The starting design was a nanobody of 125 residues that sat against a helix-turn-helix type 3 domain protein from Candidatus Magnetomorum sp. HK-1, touching it with all three CDR loops and a little of the framework.

Target sequence: MTSAQIQYELKRKGVSQKDIAKRCDVSATTISKVINHSMISHRIMKAIANAIDKDYKSVFSDYYENSV

Starting nanobody: QVQLQESGGGLVQAGGSLRLSCAASGRALSLYVIGWFRQAPGKEREFVAAIDWLLGDTKYVDSVKGRFTISRDNSKNTVYLEMNSLKPEDTAVYYCGAIRDPYRPLDYPSGYDYWGQGTQVTVSS

Here is the predicted structure of the unmutated complex.
């Protein structure tokens, strides 16, 4: 998914990037970097995907590639 | 403000299985830790299992490990407790609770802000 698509889904679910940052114990900047594909973090990618009710490998498919 | 409703309780024989549901309304559960607790007559409400919705982390009390599984379904805004190999000692009213604050202890009832009404589970021997 693109950064814009991820941000739209977060807004629809009523979850802010600050909410995710607090739960992950990181800065809001770190969440923004992962959403914008500027940083790789498996733990944060999973948290973002869970917040929008999607599979993290689908949300971040450009990074994960099919596992075959 | 989230409202919680437990269901799926009932009478089952020892060795049997039940699946409890904790359905939420009013708010999406994605920011909450959801916990299952149980209370037998004359006893304190005790921890059974919890799931951190956002992080996917789970915790179980030792006495239910390998028998109980906590899971979630975002599309239904529901958390499940799948109970297998049930024992008479598992007989209790089961409550689901929710907390938003990640710094509160998830395995103590005092950490939880919201509670359901409870569902009775009775395991006959």
């Amino acid at each position: 998914m693109t950064s814009a698509q991820i941000q739209y889904e977060l807004k629809r679910k009523g979850v802010s990037q600050k909410d995710i940052a607090k739960r992950c114990d990181v800065s809001a900047t770190t969440i923004s970097k992962v959403i914008n594909h500027s940083m790789i973090s498996h733990r944060i990618m999973k948290a973002i995907a869970n917040a929008i009710d999607k599979d993290y490998k689908s949300v971040f498919s450009d990074y994960y590639e099919n596992s075959v | 403000q989230v409202q919680l409703q437990e269901s799926g309780g009932g009478l089952v024989q020892a060795g049997g299985s039940l699946r409890l549901s904790c359905a939420a309304s009013g708010r999406a559960l994605s920011l909450y830790v959801i916990g299952w607790f149980r209370q037998a007559p004359g006893k304190e409400r005790e921890f059974v299992a919890a799931i951190d919705w956002l992080l996917g982390d789970t915790k179980y009390v030792d006495s239910v490990k390998g028998r109980f599984t906590i899971s979630r379904d975002n599309s239904k805004n529901t958390v499940y407790l799948e109970m297998n190999s049930l024992k008479p000692e598992d007989t209790a009213v089961y409550y689901c609770g929710a907390i938003r604050d990640p710094y509160r202890p998830l395995d103590y009832p005092s950490g939880y802000d919201y509670w359901g009404q409870g569902t009775q589970v009775t395991v006959s021997s």

Residues are numbered sequentially along each chain, without an antibody numbering scheme. All structures and binding effects here were computed rather than measured, and may be mistaken.

The nanobody covered a helical stretch of the target bearing D19, K22 and R23, another bearing A47, N50 and A51, and the loop residues V15 and D53. In CDR1, S30 rested on target A51, while L31 lay against V15 and D19 and made a backbone hydrogen bond to R23. In CDR2, D52 formed a salt bridge with R23, and L54 packed against R23, A47 and A51, with a backbone hydrogen bond to N50. In CDR3, R100 paired with target D19, and P102 lay against K22 and R23. From the framework, R72 hydrogen-bonded to target N50 and N74 touched D53.

Each step mutated the best design so far, called the reference, and was compared with it. Mutations always refer to the nanobody.

The first step was V33T/Y103D/L106P. V33 in CDR1 had grazed target R23. In CDR3, Y103 had grazed target K22, and L106 had made no lasting contact. Predicted affinity increased, and the triple mutant became the reference. T33 hydrogen-bonded to R23, which also gained packing from L31 and a backbone hydrogen bond from R100, while the bond between R72 and target N50 was lost. D103 still only brushed K22, and P106 made no steady contact. A hydroxyl and an acid plausibly suited this basic patch, but no mutation could be credited individually.

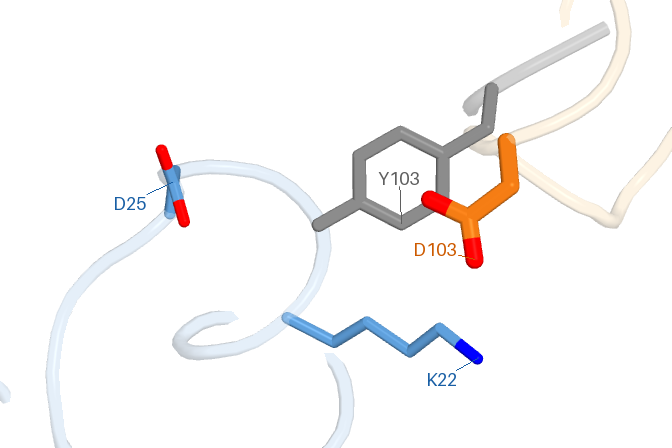
Y103D beside target K22 and D25, with the old side chain in gray, the new one in orange and target residues in blue. Each close-up shows one of several predicted models, with close polar atoms joined by dashes; the discussion ignores those that don't recur across predictions.

P102D changed the CDR3 proline that lay against target K22 and R23. The variant ranked lower and was set aside. D102 kept the packing on K22 and formed a salt bridge with R23, but L31 and T33 lost their packing and hydrogen bond, respectively, with that arginine, and L54 lost packing on target N50. The new charge pair may have come at the expense of the contacts around it.

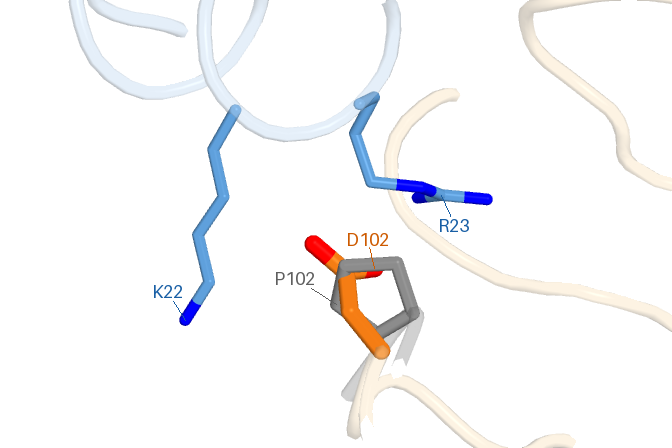
P102D with target K22 and R23.

Y108R replaced a CDR3 tyrosine that had no steady contact with the target. The ranking stayed about level, so the reference was kept. The arginine found no partner either, which probably explained why so different a side chain mattered so little.

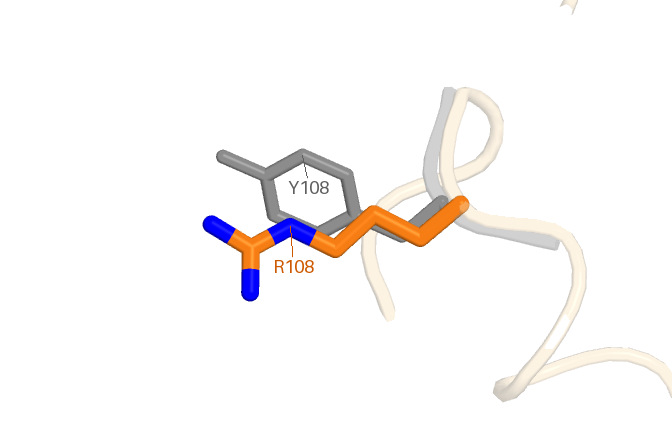
Y108R, with no target residue near enough to be drawn.

In CDR2, W53L exchanged a tryptophan that made no lasting contact for a smaller hydrophobic residue. This was predicted to boost binding, and it was carried forward. L53 just reached target N50, and S30 packed on A51. Meanwhile, L31 lost its packing on R23, T33 its hydrogen bond to R23, and L54 its packing on N50. Removing the bulky ring may have let the loops settle differently, though the contacts gave no clear reason for the gain.

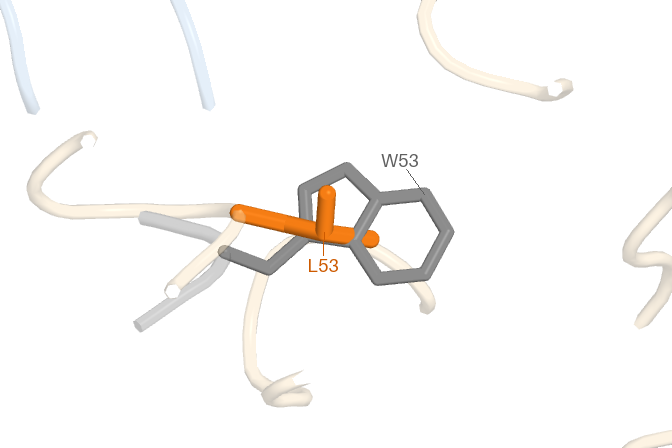
W53L, with no target residue within drawing range.

Y108R was then tried on the new reference, where the tyrosine again had no regular partner on the target. Predicted affinity was essentially unchanged, and the mutation was not kept. R108 stayed out of the interface, as before.

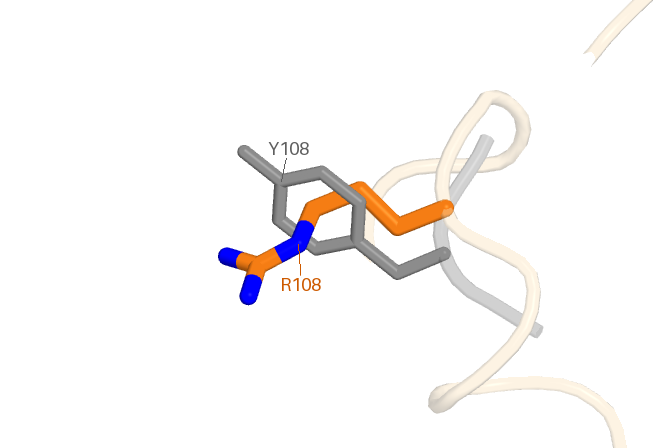
Y108R in the design carrying W53L, with no target residue close enough to show.

S110D put a negative charge in CDR3, at a serine with no stable target contact. It ranked about the same, and the reference stood. D110 formed no lasting contact either, suggesting that an acid offered little when it did not meet the target's basic side chains.

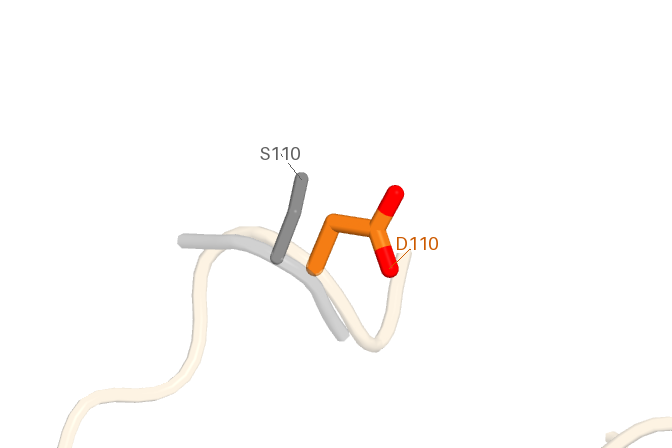
S110D, with no target residue nearby to draw.

A28E/L31H/L54I altered CDR1 and CDR2 together. A28 had shared a backbone-to-backbone hydrogen bond with target K13. L31 had lain against V15 and D19, and L54 against R23, A47 and A51, each also making its backbone hydrogen bond. The combination was expected to reduce affinity greatly and was dropped. It could not be placed reliably on the target, so no new contacts could be read. Disturbing both packed leucines was a plausible cause, but this step could not separate the mutations.

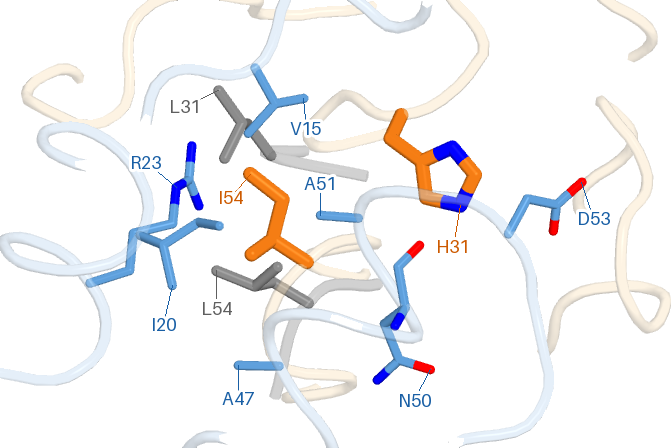
L54I and L31H among target V15, I20, R23, A47, N50 and A51.

Next came R27F/D52G/L54Q. R27 in CDR1 had skimmed target residues K11 through G14, D52 had held its salt bridge with R23, and L54 had packed on R23, A47 and A51. This variant ranked far worse and was discarded. Its binding position was too uncertain to interpret. A polar glutamine probably suited the alanine surface poorly, although either of the other mutations could have contributed.

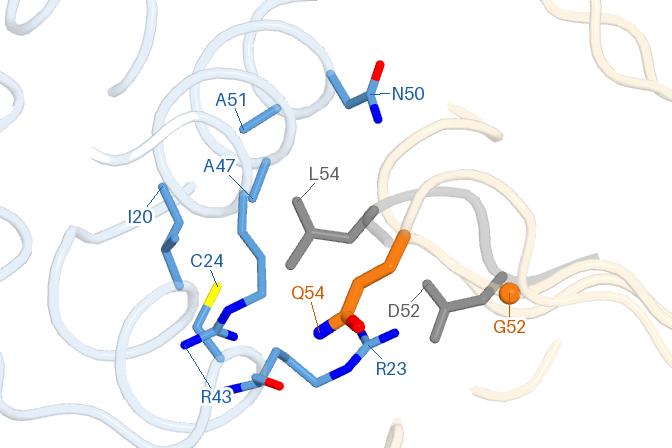
L54Q and D52G, laid onto the reference's pose, near target I20, R23, A47, N50 and A51.

L31T changed only the CDR1 leucine that rested on target V15 and D19 and bonded to R23 through the backbone. Predicted affinity decreased sharply, leaving the reference in place. T31 kept the backbone bond and the contact with V15 but no longer packed on D19, while P102 picked up packing on K22. Threonine is shorter and more polar than leucine, and it probably covered too little of this surface.

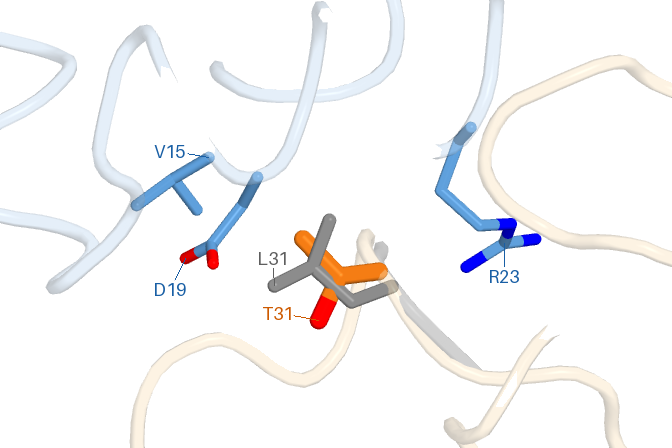
L31T with target V15, D19 and R23.

P102A returned to the CDR3 proline, which in this reference packed on target R23. The mutation made little difference to the ranking and was not adopted. A102 only brushed R23, so the ring's packing seemed dispensable. The earlier loss with P102D therefore more likely reflected what aspartate introduced than the removal of proline, although the two were tested on different references.

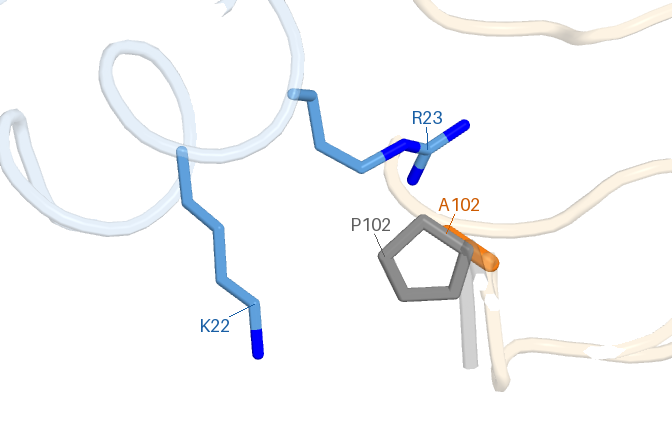
P102A beside target K22 and R23.

L31I swapped the leucine lying on target V15 and D19 for its isomer. It was predicted to diminish binding and was left behind. I31 retained both packing partners and the backbone hydrogen bond to R23, and P102 gained packing on K22, so the contacts did not explain the loss. Isoleucine, like threonine, branches right next to the backbone, and that shape may have fitted less well here. Its greater hydrophobic bulk could explain why it fared less badly than threonine.

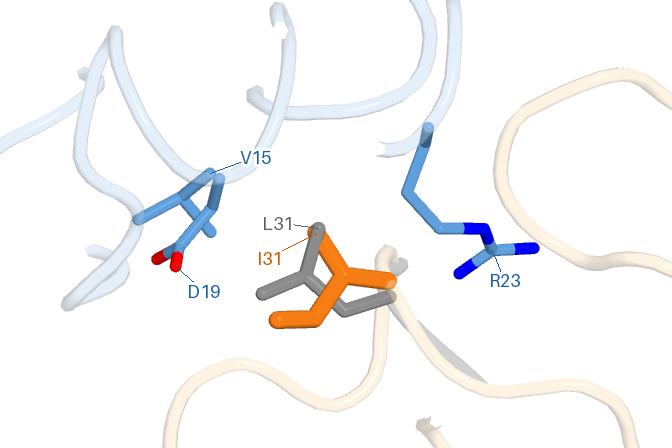
L31I against target V15, D19 and R23.

S30P/L31Q/Y32W rewrote a run of CDR1. S30 had rested on target A51, L31 had covered V15 and D19, and Y32 had lightly touched R23. The variant ranked much lower, had no dependable placement on the target, and was not retained. A polar residue at position 31 was a likely contributor, given the threonine result, but proline's backbone constraint or tryptophan's bulk could also have distorted the loop.

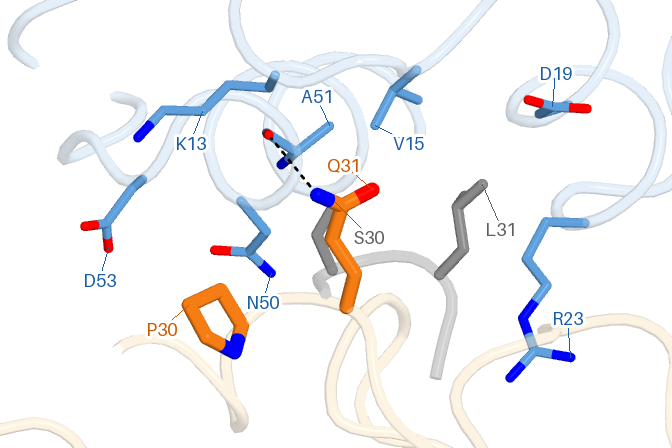
L31Q and S30P near target V15, D19, R23, N50 and A51.

L54I, this time alone, changed the CDR2 leucine that packed on target R23, A47 and A51 and made a backbone hydrogen bond to N50. Predicted affinity decreased, and the reference stayed. I54 preserved all those contacts, and T33 even regained its hydrogen bond to R23. The contacts again offered no explanation, leaving a poorer match of side-chain shape as a reasonable guess.

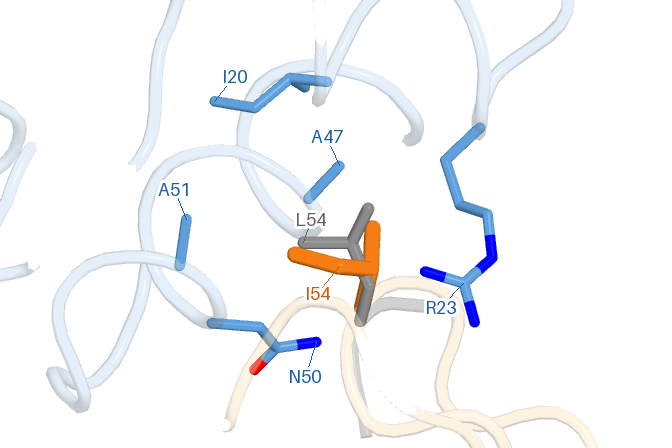
L54I with target I20, R23, A47, N50 and A51.

L54H put an imidazole ring in place of the same leucine, over target R23, A47 and A51. This was expected to reduce affinity severely, and it was rejected. No trustworthy arrangement of the complex emerged. Taken with the isoleucine result, this suggested that the site was sensitive to shape and especially ill suited to a flat, polar side chain.

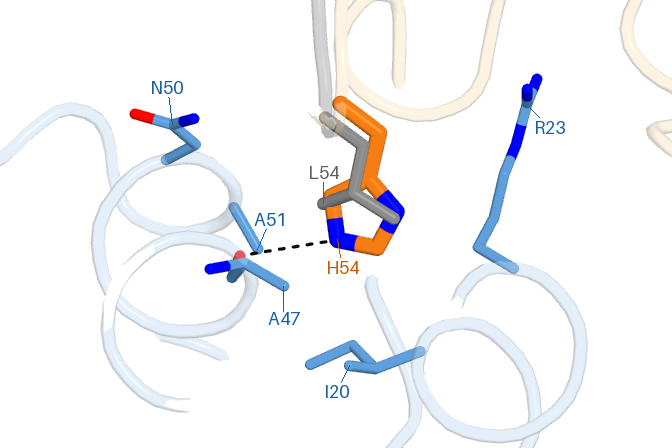
L54H with target I20, R23, A47, N50 and A51.

S30N/Y32A/D52E changed the serine resting on target A51, the tyrosine grazing R23 and the aspartate paired with R23. It ranked far below the reference and went no further. The model could not settle on how it bound. Both leucines and the negative charge at position 52 were still present, so those features were evidently not sufficient. Larger residues at 30 and 52, or the missing ring at 32, might have upset the loops.

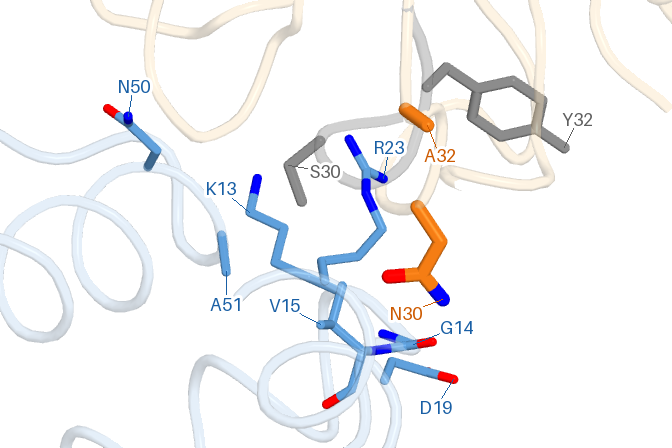
S30N and Y32A, superimposed on the reference's pose, near target V15, D19, R23, N50 and A51.

In S30G/D52A/L55F, the old serine had touched target A51, the aspartate had bridged to R23, and L55 in CDR2 had made glancing contact with R23, C24 and A47. The set was predicted to diminish binding heavily and was abandoned. Its position on the target was again uncertain. Glycine might have loosened CDR1, phenylalanine might have crowded the interface, or alanine might have suited CDR2 poorly, and these possibilities could not be told apart.

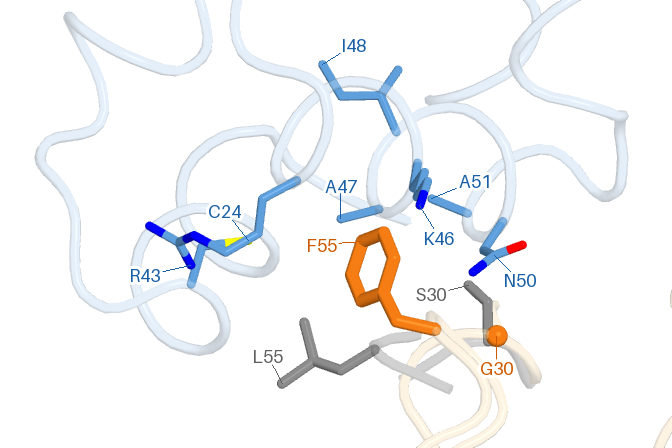
L55F and S30G, overlaid on the reference's pose, near target C24, R43, A47, N50 and A51.

D52S replaced the CDR2 aspartate that formed the salt bridge with target R23 by a small, neutral, polar residue. The variant ranked higher and became the reference. S52 had no steady target contact, and S30 lost its packing on A51. However, L31 packed on R23 again, R100 made a backbone hydrogen bond to R23, and L54 reached target I20. Releasing the salt bridge may have let the arginine and the leucines fit together more closely. Glycine, alanine and glutamate had appeared here only alongside other mutations, so whether serine itself was needed remained open.

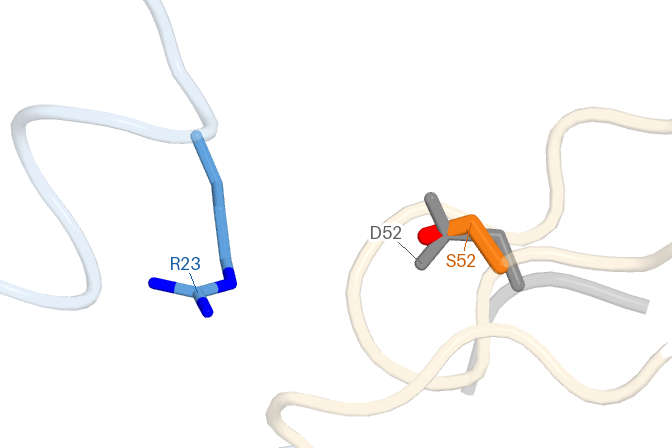
D52S beside target R23.

The best design overall carried V33T/D52S/W53L/Y103D/L106P. It ranked far better than the start, and its interface was predicted with moderate confidence.

Final nanobody: QVQLQESGGGLVQAGGSLRLSCAASGRALSLYTIGWFRQAPGKEREFVAAISLLLGDTKYVDSVKGRFTISRDNSKNTVYLEMNSLKPEDTAVYYCGAIRDPDRPPDYPSGYDYWGQGTQVTVSS

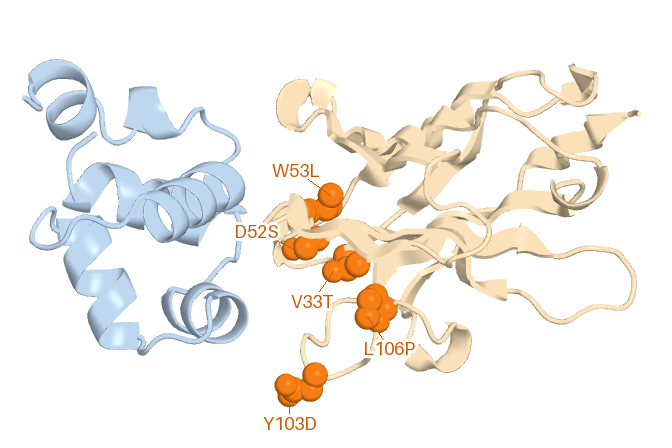
The whole final complex, with the target in pale blue, the nanobody in pale orange and the side chains that differ from the start as orange spheres.

On this target, the predictions favored an interface carried by leucines at nanobody positions 31 and 54. In the final model, L31 packed on target V15, D19 and R23, with a backbone hydrogen bond to R23. L54 packed on I20, R23, A47 and A51, with a backbone hydrogen bond to N50. Around them, A28 bonded to the backbone of target K13, P102 lay on K22 and R23, and D103 formed a salt bridge with K22. R100 made a backbone hydrogen bond to R23, although it also brought a like charge close to that arginine.

The predictions preferred serine to aspartate at 52 and leucine to tryptophan at 53, and they tolerated alanine as well as proline at 102. T33, D103 and P106 were supported only as a group, while the charges tried at 108 and 110 made little difference. What the predictions advised against was a polar residue at 31 or 54, even the near match isoleucine at either, and aspartate at 52 or 102 as a partner for target R23. They favored surrounding that arginine with well-fitted hydrophobic side chains and backbone hydrogen bonds.